The starting design was a 125-residue nanobody against a VapC family toxin from a Bacteroidota type II toxin-antitoxin system, and it docked mainly through CDR1 and CDR3. All structures and binding effects here were computed, not measured.

Target (possibly one domain of the toxin): MNYLLDTNILVGYVRDKQFSEKIRKDLNFPNADDLFGISVVSLGELRSLALRRKWGQPKKMDLKSLVEELIILDINSEDIIDKYAEIEAFSQNELAYKPLKTSARNMGKNDLWIAATASVTQAQLVTTDKDFDHLRDYYLDIYFIDVKNY

Starting nanobody: QVQLVESGGGSVQAGGSLRLSCAASGRNFKVYVVAWFRQAPGKERENVAVITPSGRPIYYAESVKGRFTISRDNAKNTVYLQMNSLKPEDTAVYYCAATKILSDYNRLEDAYNYWGQGTQVTVSS

Predicted starting complex, target first:
């Protein structure tokens, strides 16, 4: 798998035509040669958002069409569970053999699952969020999407 | 939704080879995990092999390791099972199955939502 998309990428894709055009152009998404995935936790967040924001049928169909292009990654894997624990301990600077060089961070729980999944699968994490930056060079290969330039 | 059709079954002498195909119709077959299962008469259905969307095999049953190879051609929407050095105990109906969820449980038949009709393989001594 080449790319793991975080939740904010999928939200932006469904809600903003200029953002979806940037994703299609920058990542050549979708295409025959690359595999794009999401975590099951992102799917849960998107479905919750659709319910809470009372999305109409056009947005629901757009989400369905987007998810049809993606592989879905389960989190019930010993490797992902172990990586989750390691990334959390590292982010809180509680991993003695791998000290964090910046201030400790309290990551969101779903972001921990997404980071662990990207780390174990060795996928590039596609995100608009700098909250993963402390994991660069240790756990993640990050493809940052700058929302200011689309 | 995906529909699956197996082909390539038949009768062969022990020591022979067969290549099964699982042809898919429907959208985006390349994002599916695909497995081969088999069911011999009077036995429970068992997993034979599993392949990821990227074309990486992630499981072979111990009884087929070194003899069977799972592969895929996403341009043709097809997954293959190359069966070499066939034995009479390989006689079964072979099924392909697919799911969009990649997990540690892809060896279990309950992980799969889409199933083909099966193709008979008969290996005589």
């Amino acid at each position: 798998m080449n790319y793991l998309l975080d939740t904010n990428i999928l939200v932006g894709y469904v809600r903003d035509k200029q953002f979806s055009e940037k994703i299609r152009k920058d990542l050549n998404f979708p295409n025959a040669d690359d595999l794009f995935g999401i975590s099951v936790v992102s799917l849960g967040e998107l479905r919750s958002l659709a319910l809470r924001r009372k999305w109409g049928q056009p947005k629901k169909m757009d989400l369905k069409s987007l998810v049809e292009e993606l592989i879905i990654l389960d989190i019930n894997s010993e490797d992902i569970i172990d990586k989750y624990a390691e990334i959390e301990a590292f982010s809180q600077n509680e991993l003695a053999y791998k000290p964090l060089k910046t201030s400790a961070r309290n990551m969101g729980k779903n972001d921990l699952w997404i980071a662990a999944t990207a780390s174990v699968t060795q996928a590039q994490l596609v995100t608009t969020d700098k909250d993963f930056d402390h994991l660069r060079d240790y756990y993640l290969d990050i493809y940052f999407i700058d929302v200011k330039n689309y | 939704q995906v529909q699956l059709v197996e082909s390539g079954g038949g009768s062969v002498q022990a020591g022979g080879s067969l290549r099964l195909s699982c042809a898919a119709s429907g959208r985006n077959f390349k994002v599916y995990v695909v497995a081969w299962f088999r069911q011999a008469p009077g036995k429970e259905r068992e997993n034979v092999a599993v392949i990821t969307p990227s074309g990486r095999p992630i499981y072979y049953a111990e009884s087929v390791k070194g003899r069977f190879t799972i592969s895929r051609d996403n341009a043709k929407n097809t997954v293959y099972l190359q069966m070499n050095s066939l034995k009479p105990e390989d006689t079964a109906v072979y099924y392909c199955a697919a799911t969009k969820i990649l997990s540690d449980y892809n060896r279990l038949e309950d992980a799969y939502n889409y199933w083909g009709q099966g193709t008979q393989v008969t290996v005589s001594s």

With each chain numbered sequentially, binder CDR3 residues 100 to 105 ran along target V67 to S77, pairing backbone to backbone with the strand around I72. CDR1 and CDR2 covered target L35 and I71, and binder R27 formed salt bridges with target E68 and E69. Each mutation below was made in the binder and compared with the working design, meaning the best one up to that point.

Round 1 tried L102K. The CDR3 leucine lay against target I71 and L73, with its backbone hydrogen-bonded to I72 and D74. When lysine was introduced, predicted binding weakened. No reliable pose emerged, perhaps because a positive charge sat poorly beside those hydrophobic side chains.

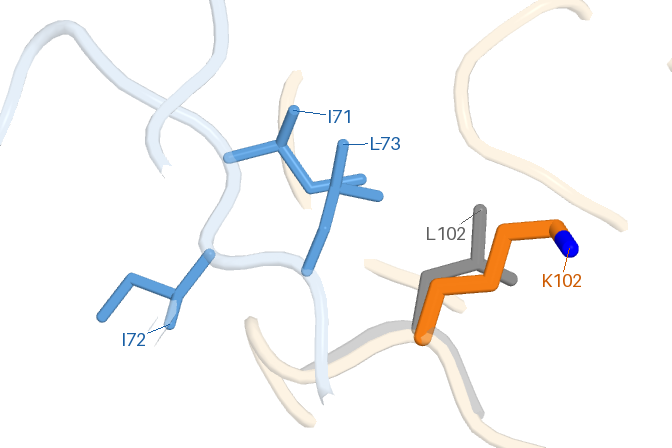
L102K near target I71, I72 and L73, with the old side chain gray, the new one orange and target residues blue. Only one of the repeated predictions is pictured each time, with dashes for its possible hydrogen bonds; the text goes by what most predictions agree on, which may be fewer bonds.

Round 2 was D104N, at a CDR3 aspartate touching target S77. With this variant, binding was expected to stay about level, so D104 remained. Asparagine touched target N76 and S77 and hydrogen-bonded to the N76 backbone, while binder Y105 stopped resting against N76. The gain and loss may have cancelled.

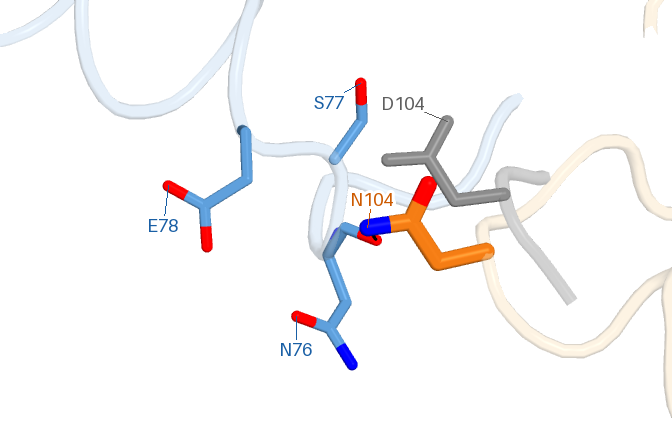
D104N with target N76, S77 and E78.

Round 3 tested P53M in CDR2, where proline rested on target L35 and I71. On this prediction, methionine would make binding weaker. The complex could not be modelled with confidence. Proline's compact, rigid ring may have held the loop in a shape that a flexible residue could not.

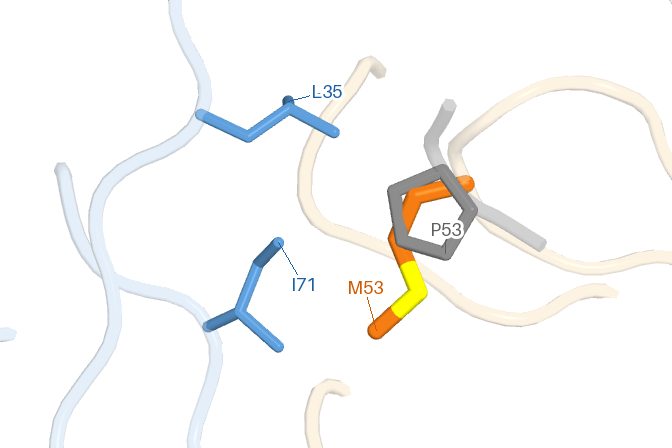
P53M beside target L35 and I71.

Round 4 brought Y105N, replacing a CDR3 tyrosine that leaned on and hydrogen-bonded to target N76. The predicted outcome was an improvement, and this became the working design. Asparagine kept a hydrogen bond to N76, and binder D104 now touched that residue and paired with its backbone. The smaller side chain probably let the loop settle closer.

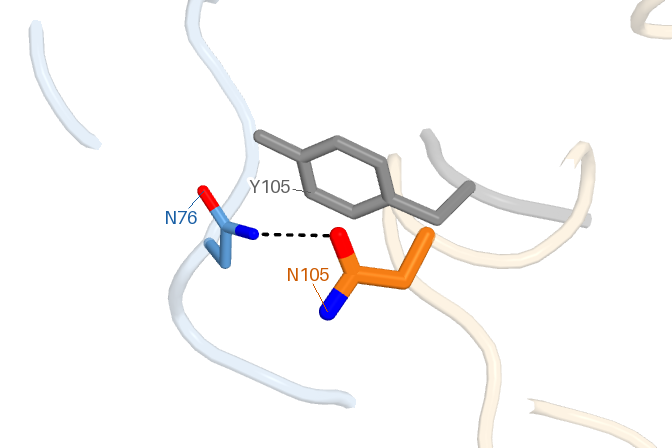
Y105N next to target N76.

Round 5 was P53V, with the proline now touching only target I71. Applied to the working design, it disfavored binding in the model. Valine reached both L35 and I71, but binder D104 lost its hold on target N76. As with methionine, hydrophobic character apparently could not replace proline's shape.

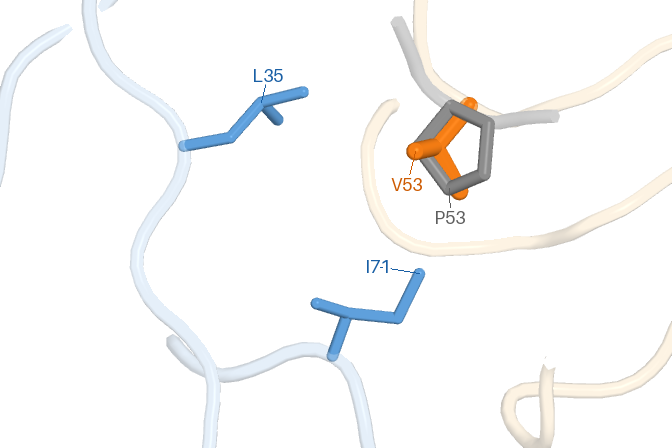
P53V beside target L35 and I71.

Round 6 tried V31D in CDR1, where valine nestled against target L70 and I71. Once aspartate was in place, predicted binding weakened sharply. No convincing pose was found. Burying a carboxylate against hydrophobic residues, near the target's acidic E68 and E69, was probably costly.

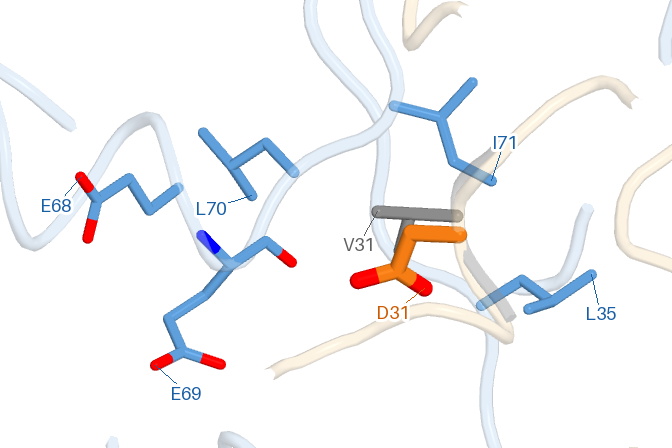
V31D with target L35 and E68 through I71.

Round 7 tested I101P, at a CDR3 isoleucine lying against target I72. Binding was expected to fall far below that of the working design. The variant had no dependable pose. Proline restricts the backbone and lacks an amide hydrogen, so it likely distorted the segment that paired with the target strand.

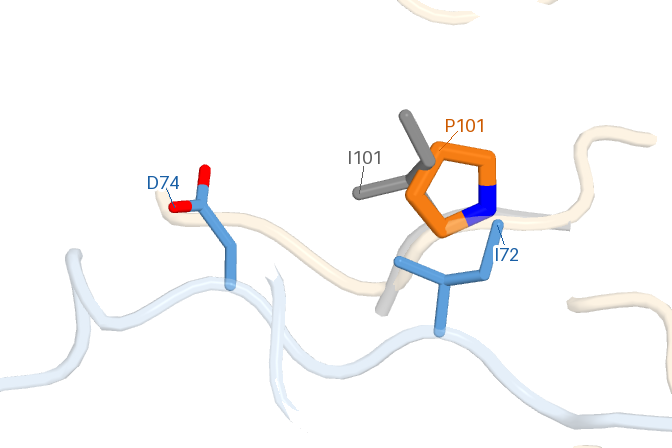
I101P laid onto the earlier design's pose, with target I72 and D74.

Round 8 was I101M, replacing the same isoleucine on target I72. By prediction, this would make binding stronger, and it was carried forward. Methionine kept I72 and also reached target V40 and D74. Its longer, unbranched chain seemed to fill space that isoleucine left empty.

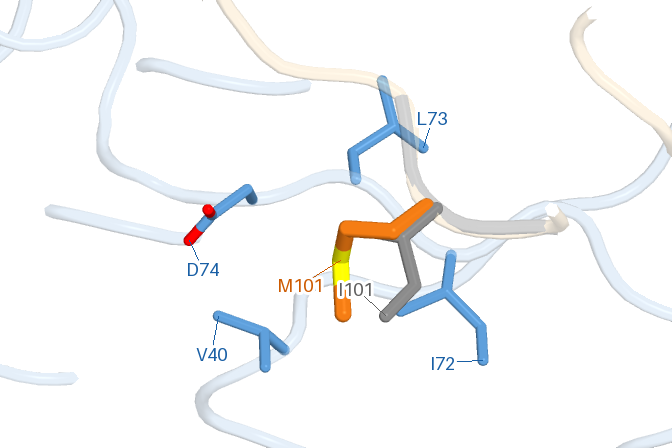
I101M with target V40, I72, L73 and D74.

Round 9 brought N105P, removing the asparagine that hydrogen-bonded to target N76. The computed result was a steep decline. The binder could not be placed reliably. Proline offered no side-chain hydrogen bond and may also have bent the loop away from N76.

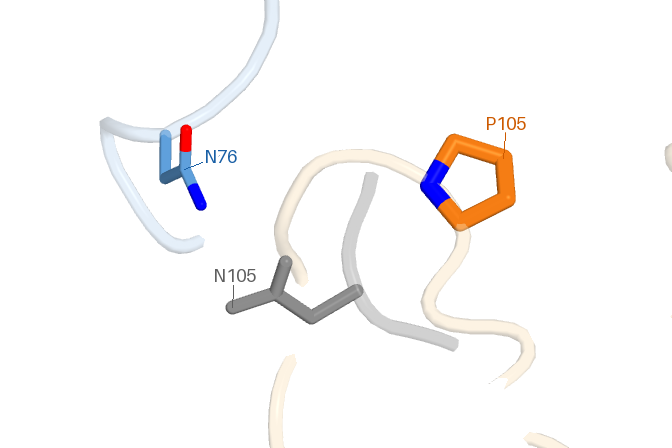
N105P laid onto the earlier design's pose, with target N76.

Round 10 tried S103D, at a CDR3 serine in contact with target D74. In the model, this strongly disfavored binding. Aspartate still touched D74, putting like charges side by side, and hydrogen bonds from binder K30 to the target A32 backbone and from binder N105 to target N76 disappeared. Repulsion probably shifted the interface.

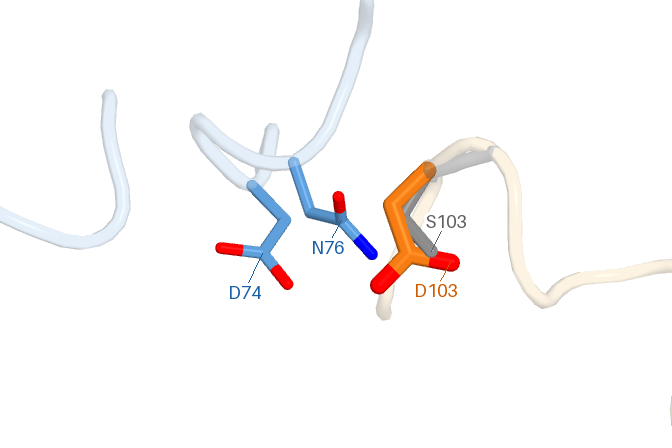
S103D next to target D74 and N76.

Round 11 tested M101R, where methionine spanned target V40, I72 and D74. With arginine introduced, predicted binding weakened. It only grazed those residues, although binder L102 regained contact with target L73. Even with acidic D74 nearby, this site seemed to prefer a snug nonpolar chain to a positive charge.

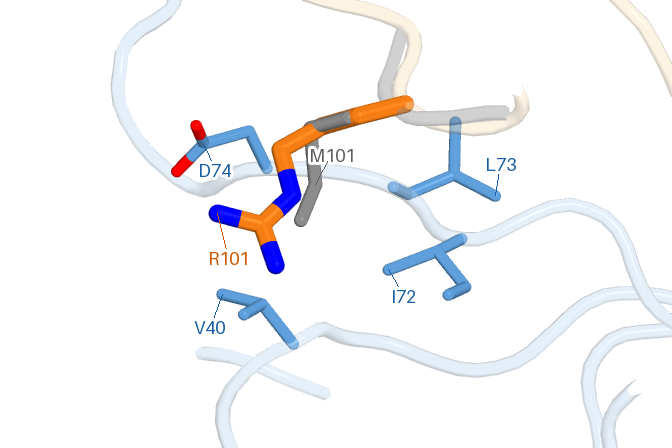
M101R with target V40, I72, L73 and D74.

Round 12 was L102R. In the working design, this leucine's contacts were just its backbone hydrogen bonds to target I72 and D74. Binding was expected to decrease greatly. As with lysine, no trustworthy pose emerged, suggesting that long, positively charged side chains did not suit this spot.

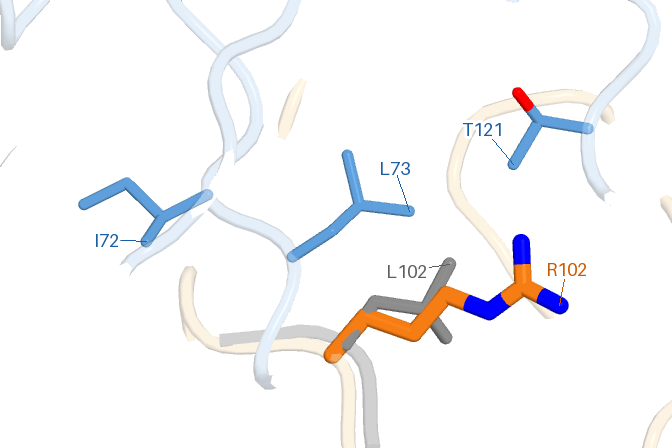
L102R with target I72, L73 and T121.

Round 13 tried L102Q at the same backbone-paired leucine. On this prediction, glutamine would make binding stronger, and it joined the working design. The backbone bonds to target I72 and D74 survived, while binder K100 lost its backbone pairing with I72. The contacts did not explain the gain, but the position evidently could accept a neutral polar residue.

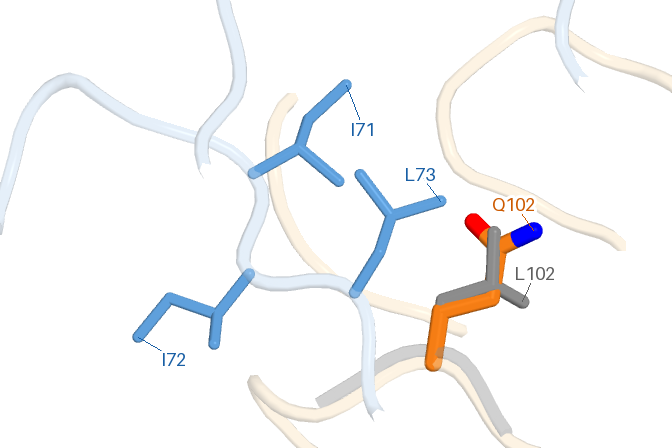
L102Q beside target I71, I72 and L73.

Round 14 brought N105F, again replacing the hydrogen-bonding partner of target N76. The predicted outcome was a large decline. Phenylalanine touched N76 without hydrogen-bonding to it, and binder D104 lost its backbone bond there. That bond had also been absent with tyrosine, so aromatic bulk probably held the loop off the target.

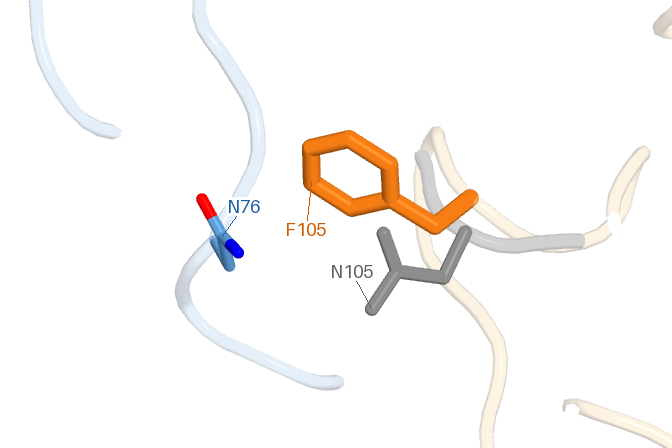
N105F next to target N76.

Round 15 tested Q102T, where glutamine paired through its backbone with target I72 and D74. Applied to the working design, threonine was predicted to disfavor binding. The same backbone bonds remained, so the contacts left the loss unexplained. A short, beta-branched side chain may simply have fitted less well.

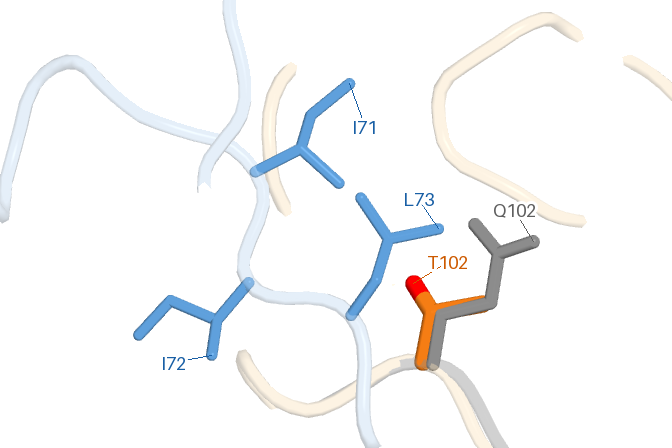
Q102T beside target I71, I72 and L73.

Round 16 was K30R in CDR1, where lysine hydrogen-bonded to the backbone of target N31 and A32 and lay against L35. With arginine, predicted binding was essentially unchanged, and K30 stayed. Arginine kept the N31 bond and L35 contact but merely touched A32. Either long, basic side chain appeared able to serve this loop.

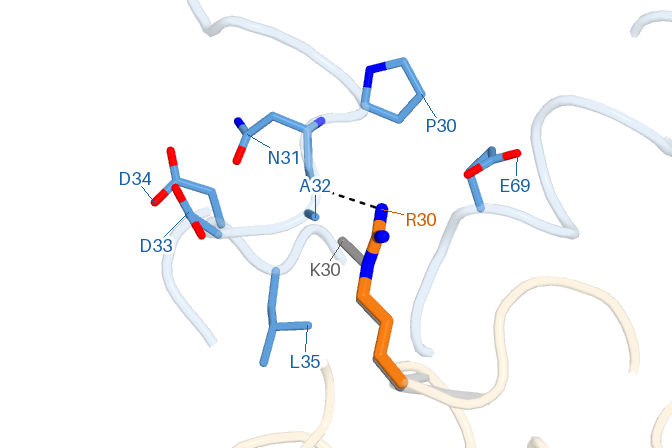
K30R with target P30 through L35 and E69.

Round 17 tried V31Y, at the valine against target L70 and I71. Binding was expected to drop far below the working design's. No credible pose was obtained. Tyrosine was probably too large, which together with the aspartate result suggested a tight, nonpolar site.

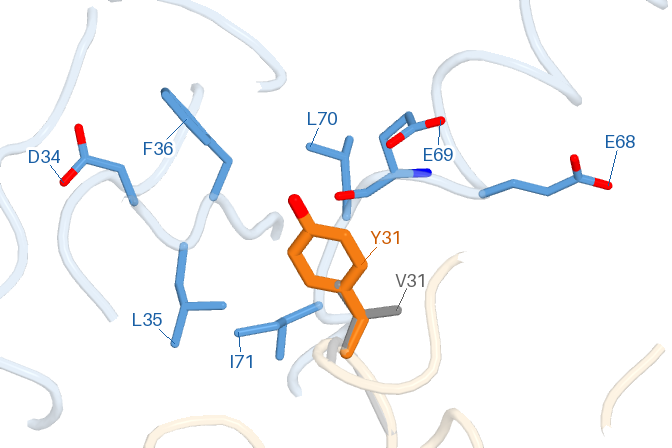
V31Y laid onto the earlier design's pose, with target D34 through F36 and E68 through I71.

Round 18 tested K100T. This CDR3 lysine hydrogen-bonded to the backbone of target V67 and L70 and rested against I72. According to the prediction, threonine would make binding much weaker. The pose became uncertain, most likely because threonine was too short to reach the backbone carbonyls that lysine's amine had engaged.

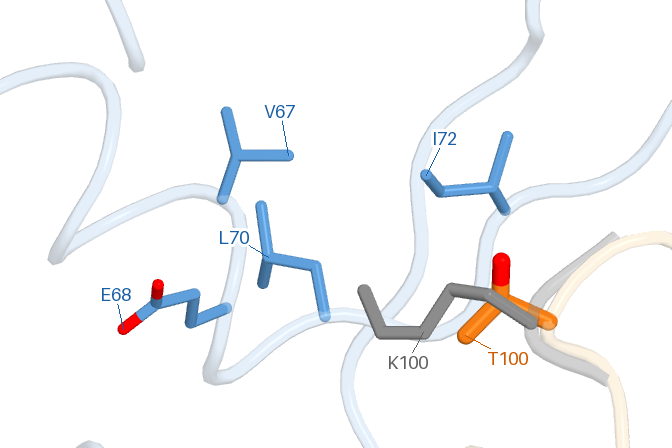
K100T laid onto the earlier design's pose, with target V67, E68, L70 and I72.

The best design overall carried I101M, L102Q and Y105N. Its predicted binding was far better than that of the starting design, although the modelled interface was only moderately confident.

Final nanobody: QVQLVESGGGSVQAGGSLRLSCAASGRNFKVYVVAWFRQAPGKERENVAVITPSGRPIYYAESVKGRFTISRDNAKNTVYLQMNSLKPEDTAVYYCAATKMQSDNNRLEDAYNYWGQGTQVTVSS

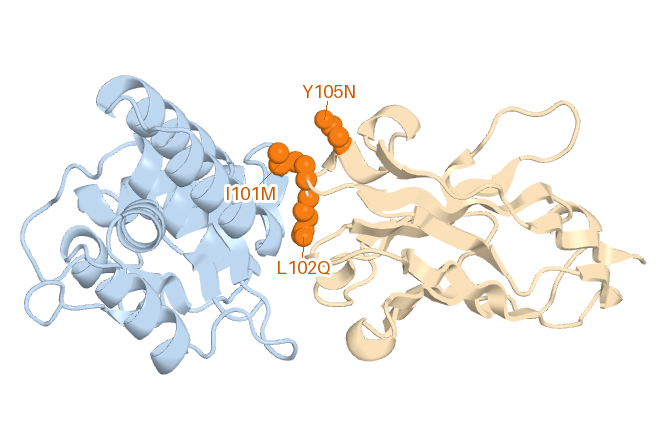
The whole final complex, with the target pale blue, the binder pale orange and the side chains that differ from the start as orange spheres.

Taken together, the predictions favored a CDR3 that followed the target from V67 to N76 and paired with its backbone. On the binder, that meant lysine at 100 to reach V67 and L70, methionine at 101 to cover V40 and I72, and neutral glutamine at 102. Serine suited 103 beside target D74, either aspartate or asparagine served at 104, and a small hydrogen-bonding asparagine at 105 best matched target N76. Around target L35, L70 and I71, they favored compact valine at binder 31 and proline at 53, with lysine or arginine at 30.

The predictions argued against proline at binder 101 or 105, positive charge at 101 or 102, acidic residues at 31 or 103, aromatic bulk at 31 or 105, and threonine at 100 or 102. Despite the acidic residues on this face of the target, the modelled gains all came from neutral side chains in CDR3.